A minibinder against a bacterial polymerase nucleotidyl transferase domain-containing protein

The surface that the binder covered on this bacterial polymerase nucleotidyl transferase domain-containing protein ran from a basic helix, across an exposed strand, to a cluster of acidic residues. The binder, a 90-residue miniprotein, met it with its first strand and second helix. Every structure and change in binding described here was computed, and none was measured.

Target sequence: MIDIEALKPQIVEKLKPLNPKRIILFGSYAYGTPSEESDLDLCIITESAGTKIEKKSKIRNALKDIVIAKDILVENEEYYLSHSDENWINTALYDARHKGKVLYEQK

Starting binder sequence: MRLLSMADIDFPFAGHAYHLRAELLEIGGELWFRVTVRADDGRRYTFVFPVRRADRGVEAIYRRIRRAESRRLARRVARRALKASRRALQ

Predicted complex (target, then binder):
Amino acid sequence: MIDIEALKPQIVEKLKPLNPKRIILFGSYAYGTPSEESDLDLCIITESAGTKIEKKSKIRNALKDIVIAKDILVENEEYYLSHSDENWINTALYDARHKGKVLYEQK
Amino acid sequence: MRLLSMADIDFPFAGHAYHLRAELLEIGGELWFRVTVRADDGRRYTFVFPVRRADRGVEAIYRRIRRAESRRLARRVARRALKASRRALQ
């Protein structure tokens, strides 16, 4: 069984060099009952340049030593805020914002 | 053909790394999913099905992978195909 409490600080340590604005854990590891088949659901808020594919690739590479299925969302803050209000109930971004655990937030 | 959105999931299975991507496509005014599964040893599967028949599309993914690989991998691929497809619609 994956020890999410031990993973949280490792996730933050590995992702901080990418200068994220926010790292959010959502899904079953944040507010559900995770199983052996559960994904590590992460939402990364960043203003860094590049395509979404390029940003996800850098994040995946930074987390490569954490061997677990990963579902990674990457958005800038404007998109995140505009696509996670009451008009977006039942979406991943809504859940990340309203039910997720903020692991890291830049000052 | 126009790409509207996509989602991806990486997962390990039986000593290999897999990358699954679901793309939401607009073709002639209709919505389609294209699901690609890639293993680190070069194995690759591609599926295309209409959004309105996504349940049958995911079922077809399961059957194809089960026939080609194993029941356990097929279940993992199908579950993640469903999750990624739902993400791409959001």
């Amino acid at each position: 069984m994956i020890d999410i409490e031990a993973l949280k600080p490792q996730i933050v340590e590995k992702l901080k060099p990418l200068n994220p604005k926010r790292i959010i854990l959502f899904g079953s590891y944040a507010y559900g009952t995770p199983s052996e088949e559960s994904d590590l659901d992460l939402c990364i808020i960043t203003e860094s340049a590049g395509t979404k594919i390029e940003k996800k690739s850098k994040i995946r590479n930074a987390l490569k030593d954490i061997v677990i299925a990963k579902d990674i969302l990457v958005e800038n803050e404007e998109y995140y805020l505009s696509h996670s209000d009451e008009n977006w109930i039942n979406t991943a971004l809504y859940d990340a914002r309203h039910k997720g655990k903020v692991l890291y937030e830049q000052k | 053909m126009r790409l509207l959105s996509m989602a991806d999931i990486d997962f390990p299975f039986a000593g290999h790394a897999y990358h699954l991507r679901a793309e939401l496509l607009e073709i002639g005014g209709e919505l389609w999913f294209r699901v690609t599964v890639r293993a680190d040893d070069g194995r690759r599967y591609t599926f295309v099905f209409p959004v309105r028949r996504a349940d049958r599309g995911v079922e077809a993914i399961y059957r194809r992978i089960r026939r080609a690989e194993s029941r356990r991998l097929a279940r993992r691929v199908a579950r993640r195909a469903l999750k990624a497809s739902r993400r791409a619609l959001q």

Each design was compared with the parent sequence, meaning the best one up to that point. Substitutions always refer to the binder.

The first design combined P12Y and R80Y. The binder's Pro12 had rested against target Val67, Ile68 and Ala69, while its Arg80 had bonded to the backbone of Glu37 and paired with Asp39. Together the substitutions conferred greatly diminished predicted binding. No reliable pose emerged, and either added bulk or lost charge could have been responsible.

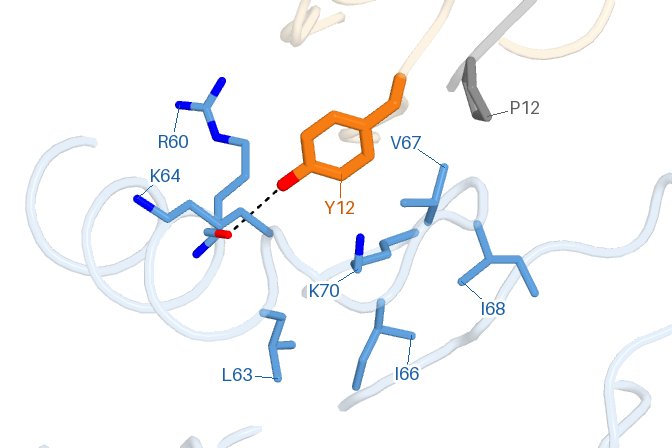
P12Y near target Val67, Ile68 and Lys70, with the old side chain gray, the new one orange and target residues blue. Here and below, any dashes link polar atoms that lie close in one sampled model; the text counts only contacts that most of the models share.

D8E lengthened a strand aspartate that had formed salt bridges with target Lys56 and Arg60. As modeled, it appeared to impair binding. The complex became uncertain although the charge was preserved, suggesting that the carboxylate's distance from the backbone mattered.

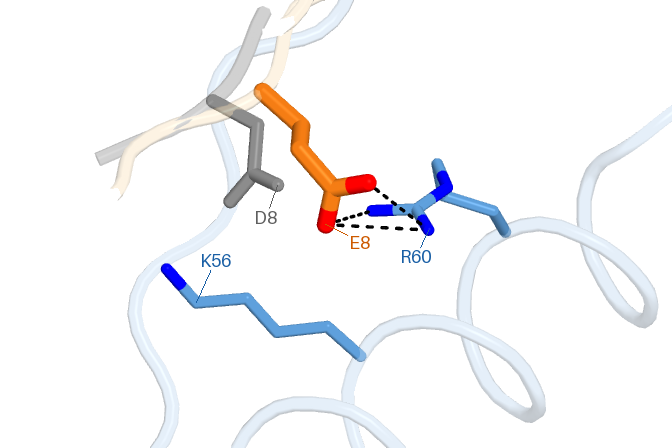
D8E beside target Lys56 and Arg60.

D10E and K83R came next. Binder Asp10 had paired with target Arg60 and made a backbone hydrogen bond with Lys70; binder Lys83 had bridged to Asp39, Asp41 and Asp71. In prediction, this looked like a long step backward. The binder could not be placed with confidence, perhaps because one or both larger side chains fitted poorly among the charged partners.

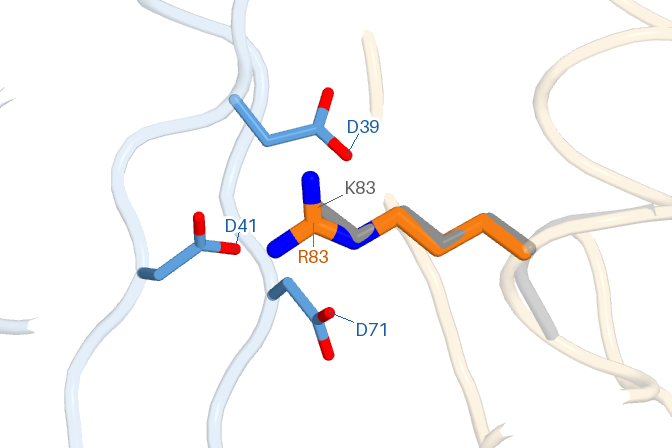
K83R, overlaid on the earlier pose, with target Asp39, Asp41 and Asp71.

I9N put a polar amide where the binder's isoleucine had leaned on target Asp71. The predicted hold on the target was neither firmer nor looser, and the parent was kept. Asn9 only grazed Lys70. Elsewhere, binder Asp10 gained a salt bridge to Lys70 and binder Met6 lost touch with Ile53, changes that may have offset each other.

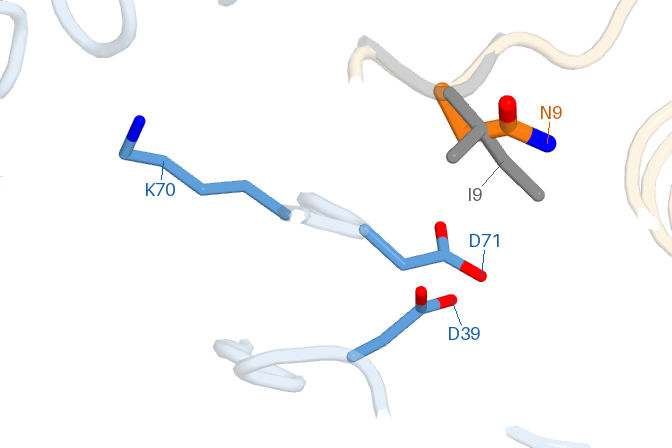
I9N near target Asp39, Lys70 and Asp71.

K83M removed the binder's charge facing the target's aspartate cluster. It came with Q90E, at the terminal residue that had touched target Thr91 and bonded to the backbone of Ala92. Computed recognition was far poorer than in the parent, with no dependable pose. Methionine cannot form salt bridges, a plausible cause, although this pair alone could not establish it.

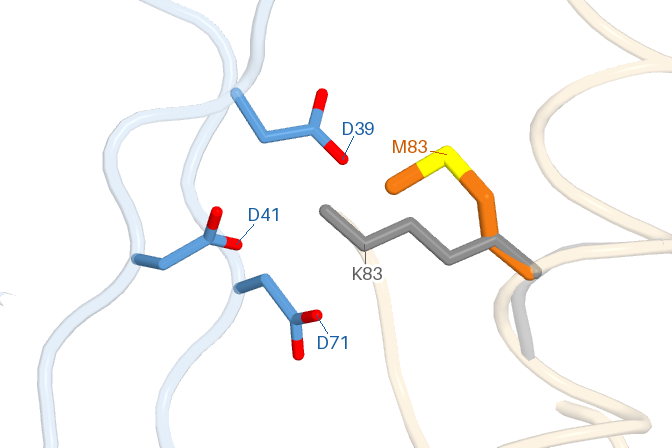
K83M, overlaid on the earlier pose, with target Asp39, Asp41 and Asp71.

Q90E was then combined with M6F, where the binder's methionine had touched target Ile53. This pair conferred improved predicted binding and became the parent sequence. Phe6 spread across Lys52, Ile53 and Lys56, while Glu90 kept the glutamine's contacts. An aromatic ring suits isoleucine and the hydrocarbon stems of lysines, though the gain could not be assigned to either substitution. Glu90 was evidently tolerable here, pointing to K83M in the preceding loss.

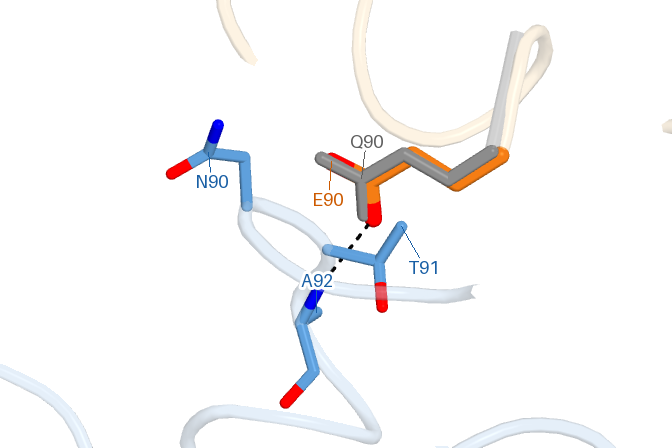
Q90E beside target Asn90, Thr91 and Ala92.

R80N shortened and neutralized the binder arginine that had engaged target Glu37 and Asp39. In the model it severely impaired binding, and no convincing complex formed. Asparagine, like the earlier tyrosine, lacks a positive charge, which this acidic loop probably required.

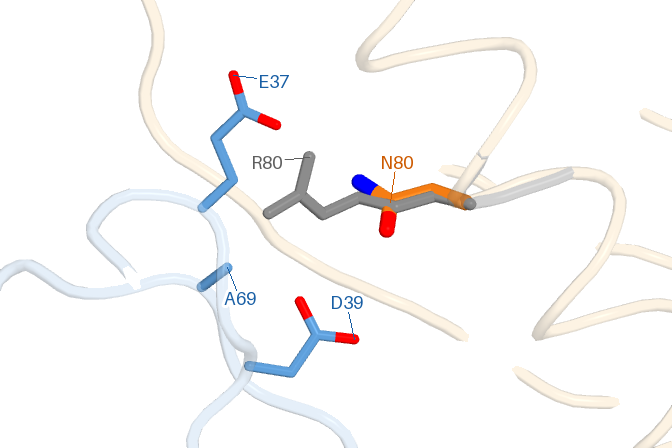
R80N, overlaid on the earlier pose, with target Glu37, Asp39 and Ala69.

D55R reversed a charge in the binder's first helix, at a position with no persistent target contact. The prediction looked like an improvement, and the substitution was carried forward. Arg55 also stayed clear of the target, so contacts did not explain the gain.

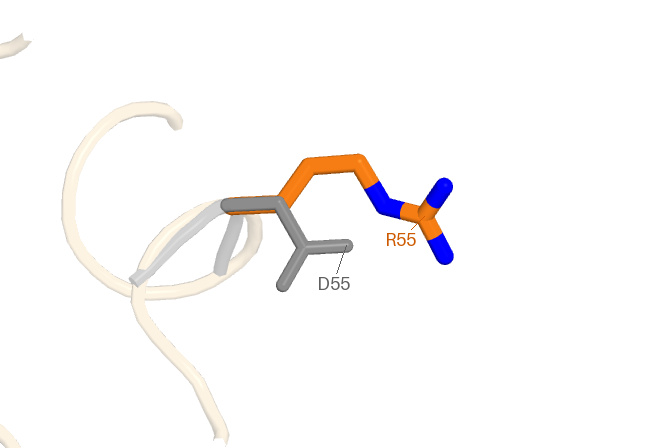
D55R, with no target residue close enough to be drawn.

R76K exchanged one basic residue for another where the binder had paired with target Glu37. The modeled hold was about as firm as before, and the parent stood. Lysine kept the salt bridge, suggesting that either positive group could serve there.

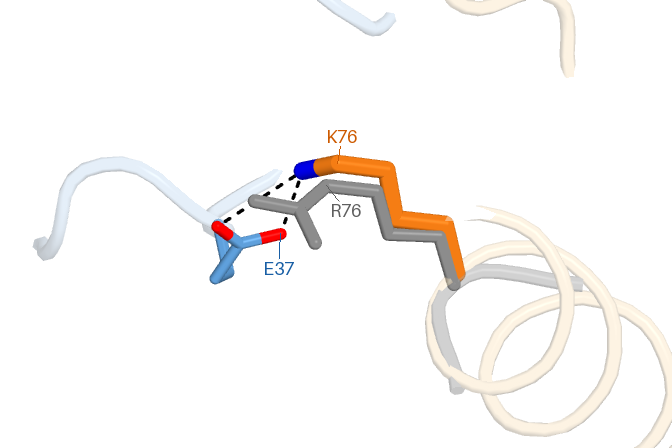
R76K beside target Glu37.

F6R and R21Y followed. In the current parent, binder Phe6 lay against target Ile53, which Arg21, on the binder's second strand, only brushed. Predicted recognition was poorer. Arg6 still touched Ile53 and made a hydrogen bond to Lys56 involving the backbone, while Tyr21 had no lasting contact. A positive charge beside the basic helix may have been unfavorable, but the substitutions were not separated.

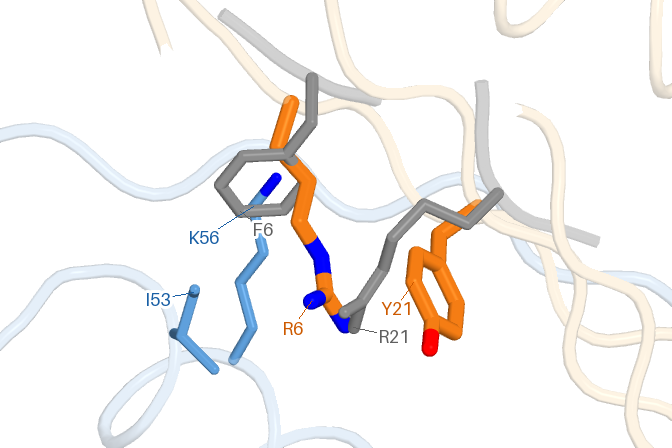
F6R and R21Y near target Ile53 and Lys56.

F11L and E90D shrank binder residues that had touched target Ala69 and the Thr91–Ala92 segment, respectively. They conferred sharply diminished binding in the prediction. Asp90 retained the contacts of the glutamate, whereas Leu11 scarcely reached Ala69. Lost packing at position 11 was a possible cause, though a contribution from Asp90 could not be excluded.

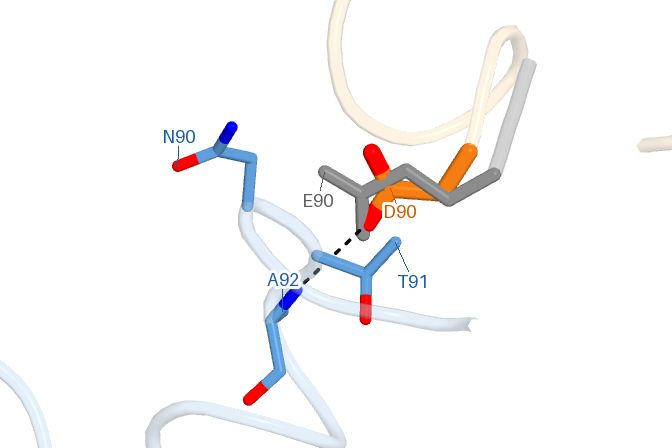
E90D beside target Asn90, Thr91 and Ala92.

E90L made the binder's last side chain nonpolar, at its contact with target Thr91 and Ala92. When modeled, it appeared to impair binding greatly, leaving no trustworthy pose. Glutamine, glutamate and aspartate had each been able to bond to the Ala92 backbone, so this site probably favored a polar side chain.

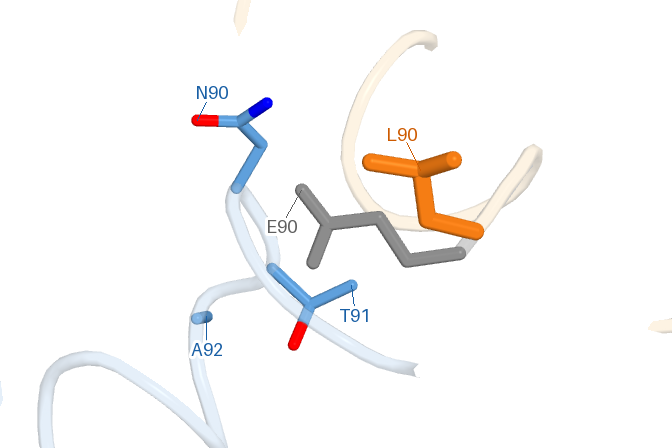
E90L beside target Asn90, Thr91 and Ala92.

P12V replaced the binder proline lying on target residues Val67 to Ala69, and R79I replaced an arginine that, in this parent, bonded to the Glu37 backbone and paired with Asp39. The computed result looked like a major setback, and the binder's placement became uncertain. Valine lacks proline's backbone constraint and isoleucine lacks arginine's charge; either loss might have sufficed.

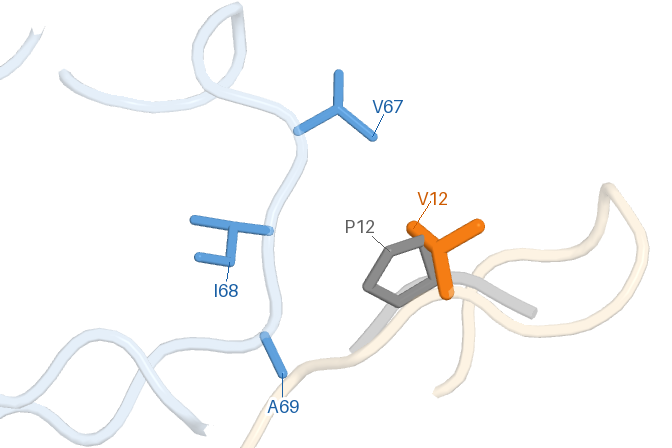
P12V beside target Val67, Ile68 and Ala69.

D8E returned alongside F6L. Binder Asp8 had bridged target Lys56 and Arg60, with a further backbone hydrogen bond to Arg60, and Phe6 had covered Ile53. The predicted hold was much looser. Leu6 still met Ile53, but Glu8 kept only the Arg60 salt bridge. This agreed with the earlier result for D8E alone, although the smaller leucine may have added to the loss.

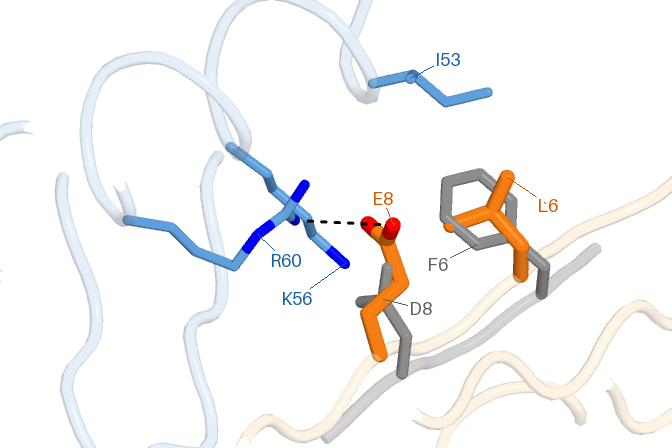
D8E and F6L near target Ile53, Lys56 and Arg60.

S85L changed a serine in the binder's second helix that had made no regular contact with the target. Modeled recognition was greatly improved, and this design became the parent sequence. Leu85 did not engage the target either, but binder Asp10 gained a hydrogen bond to the backbone of Lys70. Leucine favors helices more than serine does and may have steadied the helix bearing Lys83 and Arg87; contacts alone did not account for so large a gain.

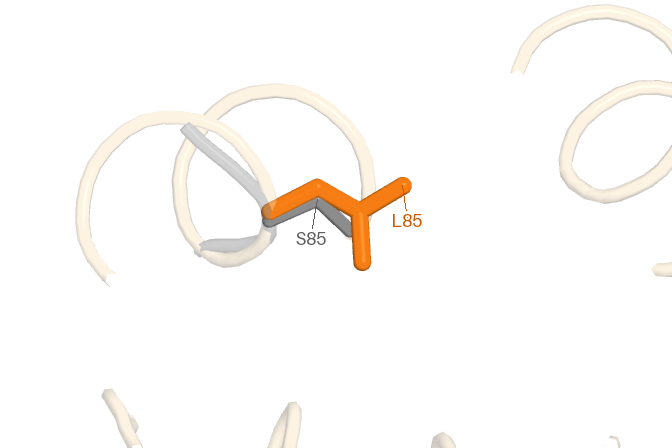
S85L, with no target residue close enough to be drawn.

F11P and R21Q altered the binder's contact with target Ala69 and its faint one with Ile53. The pair conferred far weaker predicted binding, with no well-defined complex. Proline removes both the aromatic ring and a backbone hydrogen-bond donor, and may have distorted the strand, but its effect was not isolated.

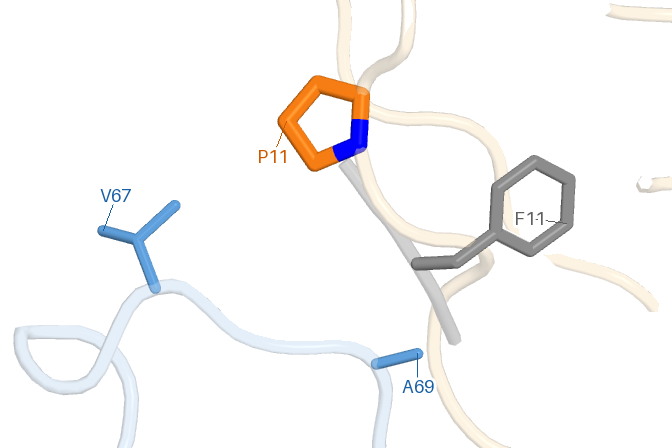
F11P, overlaid on the earlier pose, with target Val67 and Ala69.

K83E reversed the binder's charge opposite target Asp39, Asp41 and Asp71. In the model it appeared to damage binding severely, and no credible pose remained. Repulsion among carboxylates was the likely reason. Since the designs containing methionine or arginine had also fared badly, both the charge and the shape of lysine may have mattered.

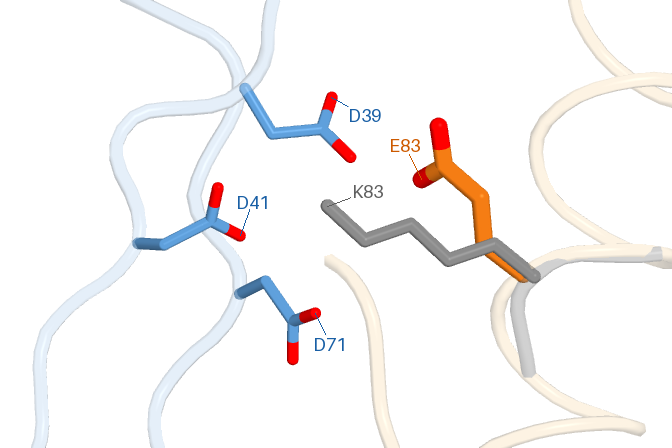
K83E, overlaid on the earlier pose, with target Asp39, Asp41 and Asp71.

D10L replaced the binder aspartate that had paired with target Arg60 and hydrogen-bonded to the Lys70 backbone. By prediction, it looked like a large step backward. Leu10 still lay against Arg60 and kept the bond between the backbones, but lost the salt bridge and the additional bond to Lys70. Packing apparently could not replace the carboxylate, and the earlier glutamate design hinted that length mattered too.

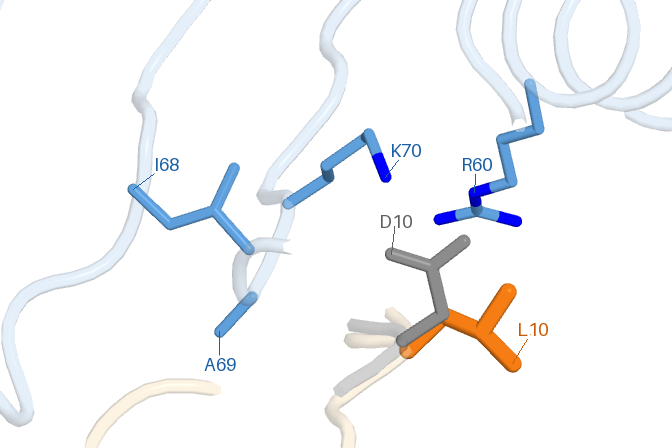
D10L near target Arg60, Ile68, Ala69 and Lys70.

The best design overall carried M6F, D55R, S85L and Q90E. It had a confidently modeled interface and was predicted to bind far better than the starting sequence.

Final binder sequence: MRLLSFADIDFPFAGHAYHLRAELLEIGGELWFRVTVRADDGRRYTFVFPVRRARRGVEAIYRRIRRAESRRLARRVARRALKALRRALE

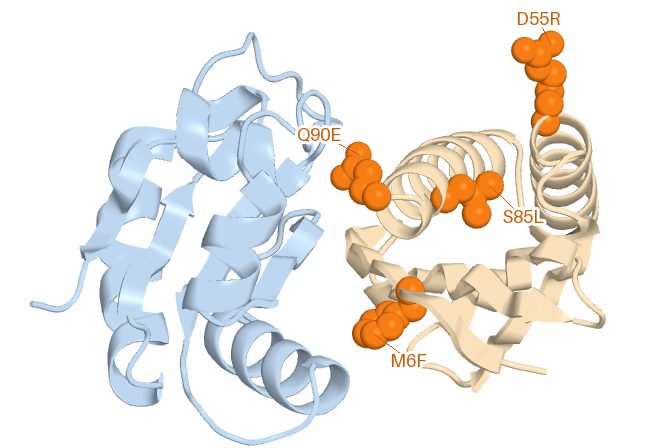
The final complex, with the target pale blue, the binder pale orange and side chains that differ from the start shown as orange spheres.

The predictions favored a binder that matched each charged region of this target. Short acidic side chains at binder positions 8 and 10 suited the target's Lys56 and Arg60. Binder Arg80 and Lys83 suited the acidic cluster of Glu37, Asp39, Asp41 and Asp71, accompanied by Arg79, by the untested Arg87, and by either arginine or lysine at 76. The best design also placed Phe6 against the target helix, Phe11 and Pro12 against Val67 to Ala69, and a polar residue at 90 beside Ala92, although the three nonpolar positions were varied only in combinations. Away from the interface, Arg55 and especially Leu85 were favored. The changes to avoid were lengthening Asp8, removing the charge at 10 or 80, reversing it at 83, and making position 90 hydrophobic.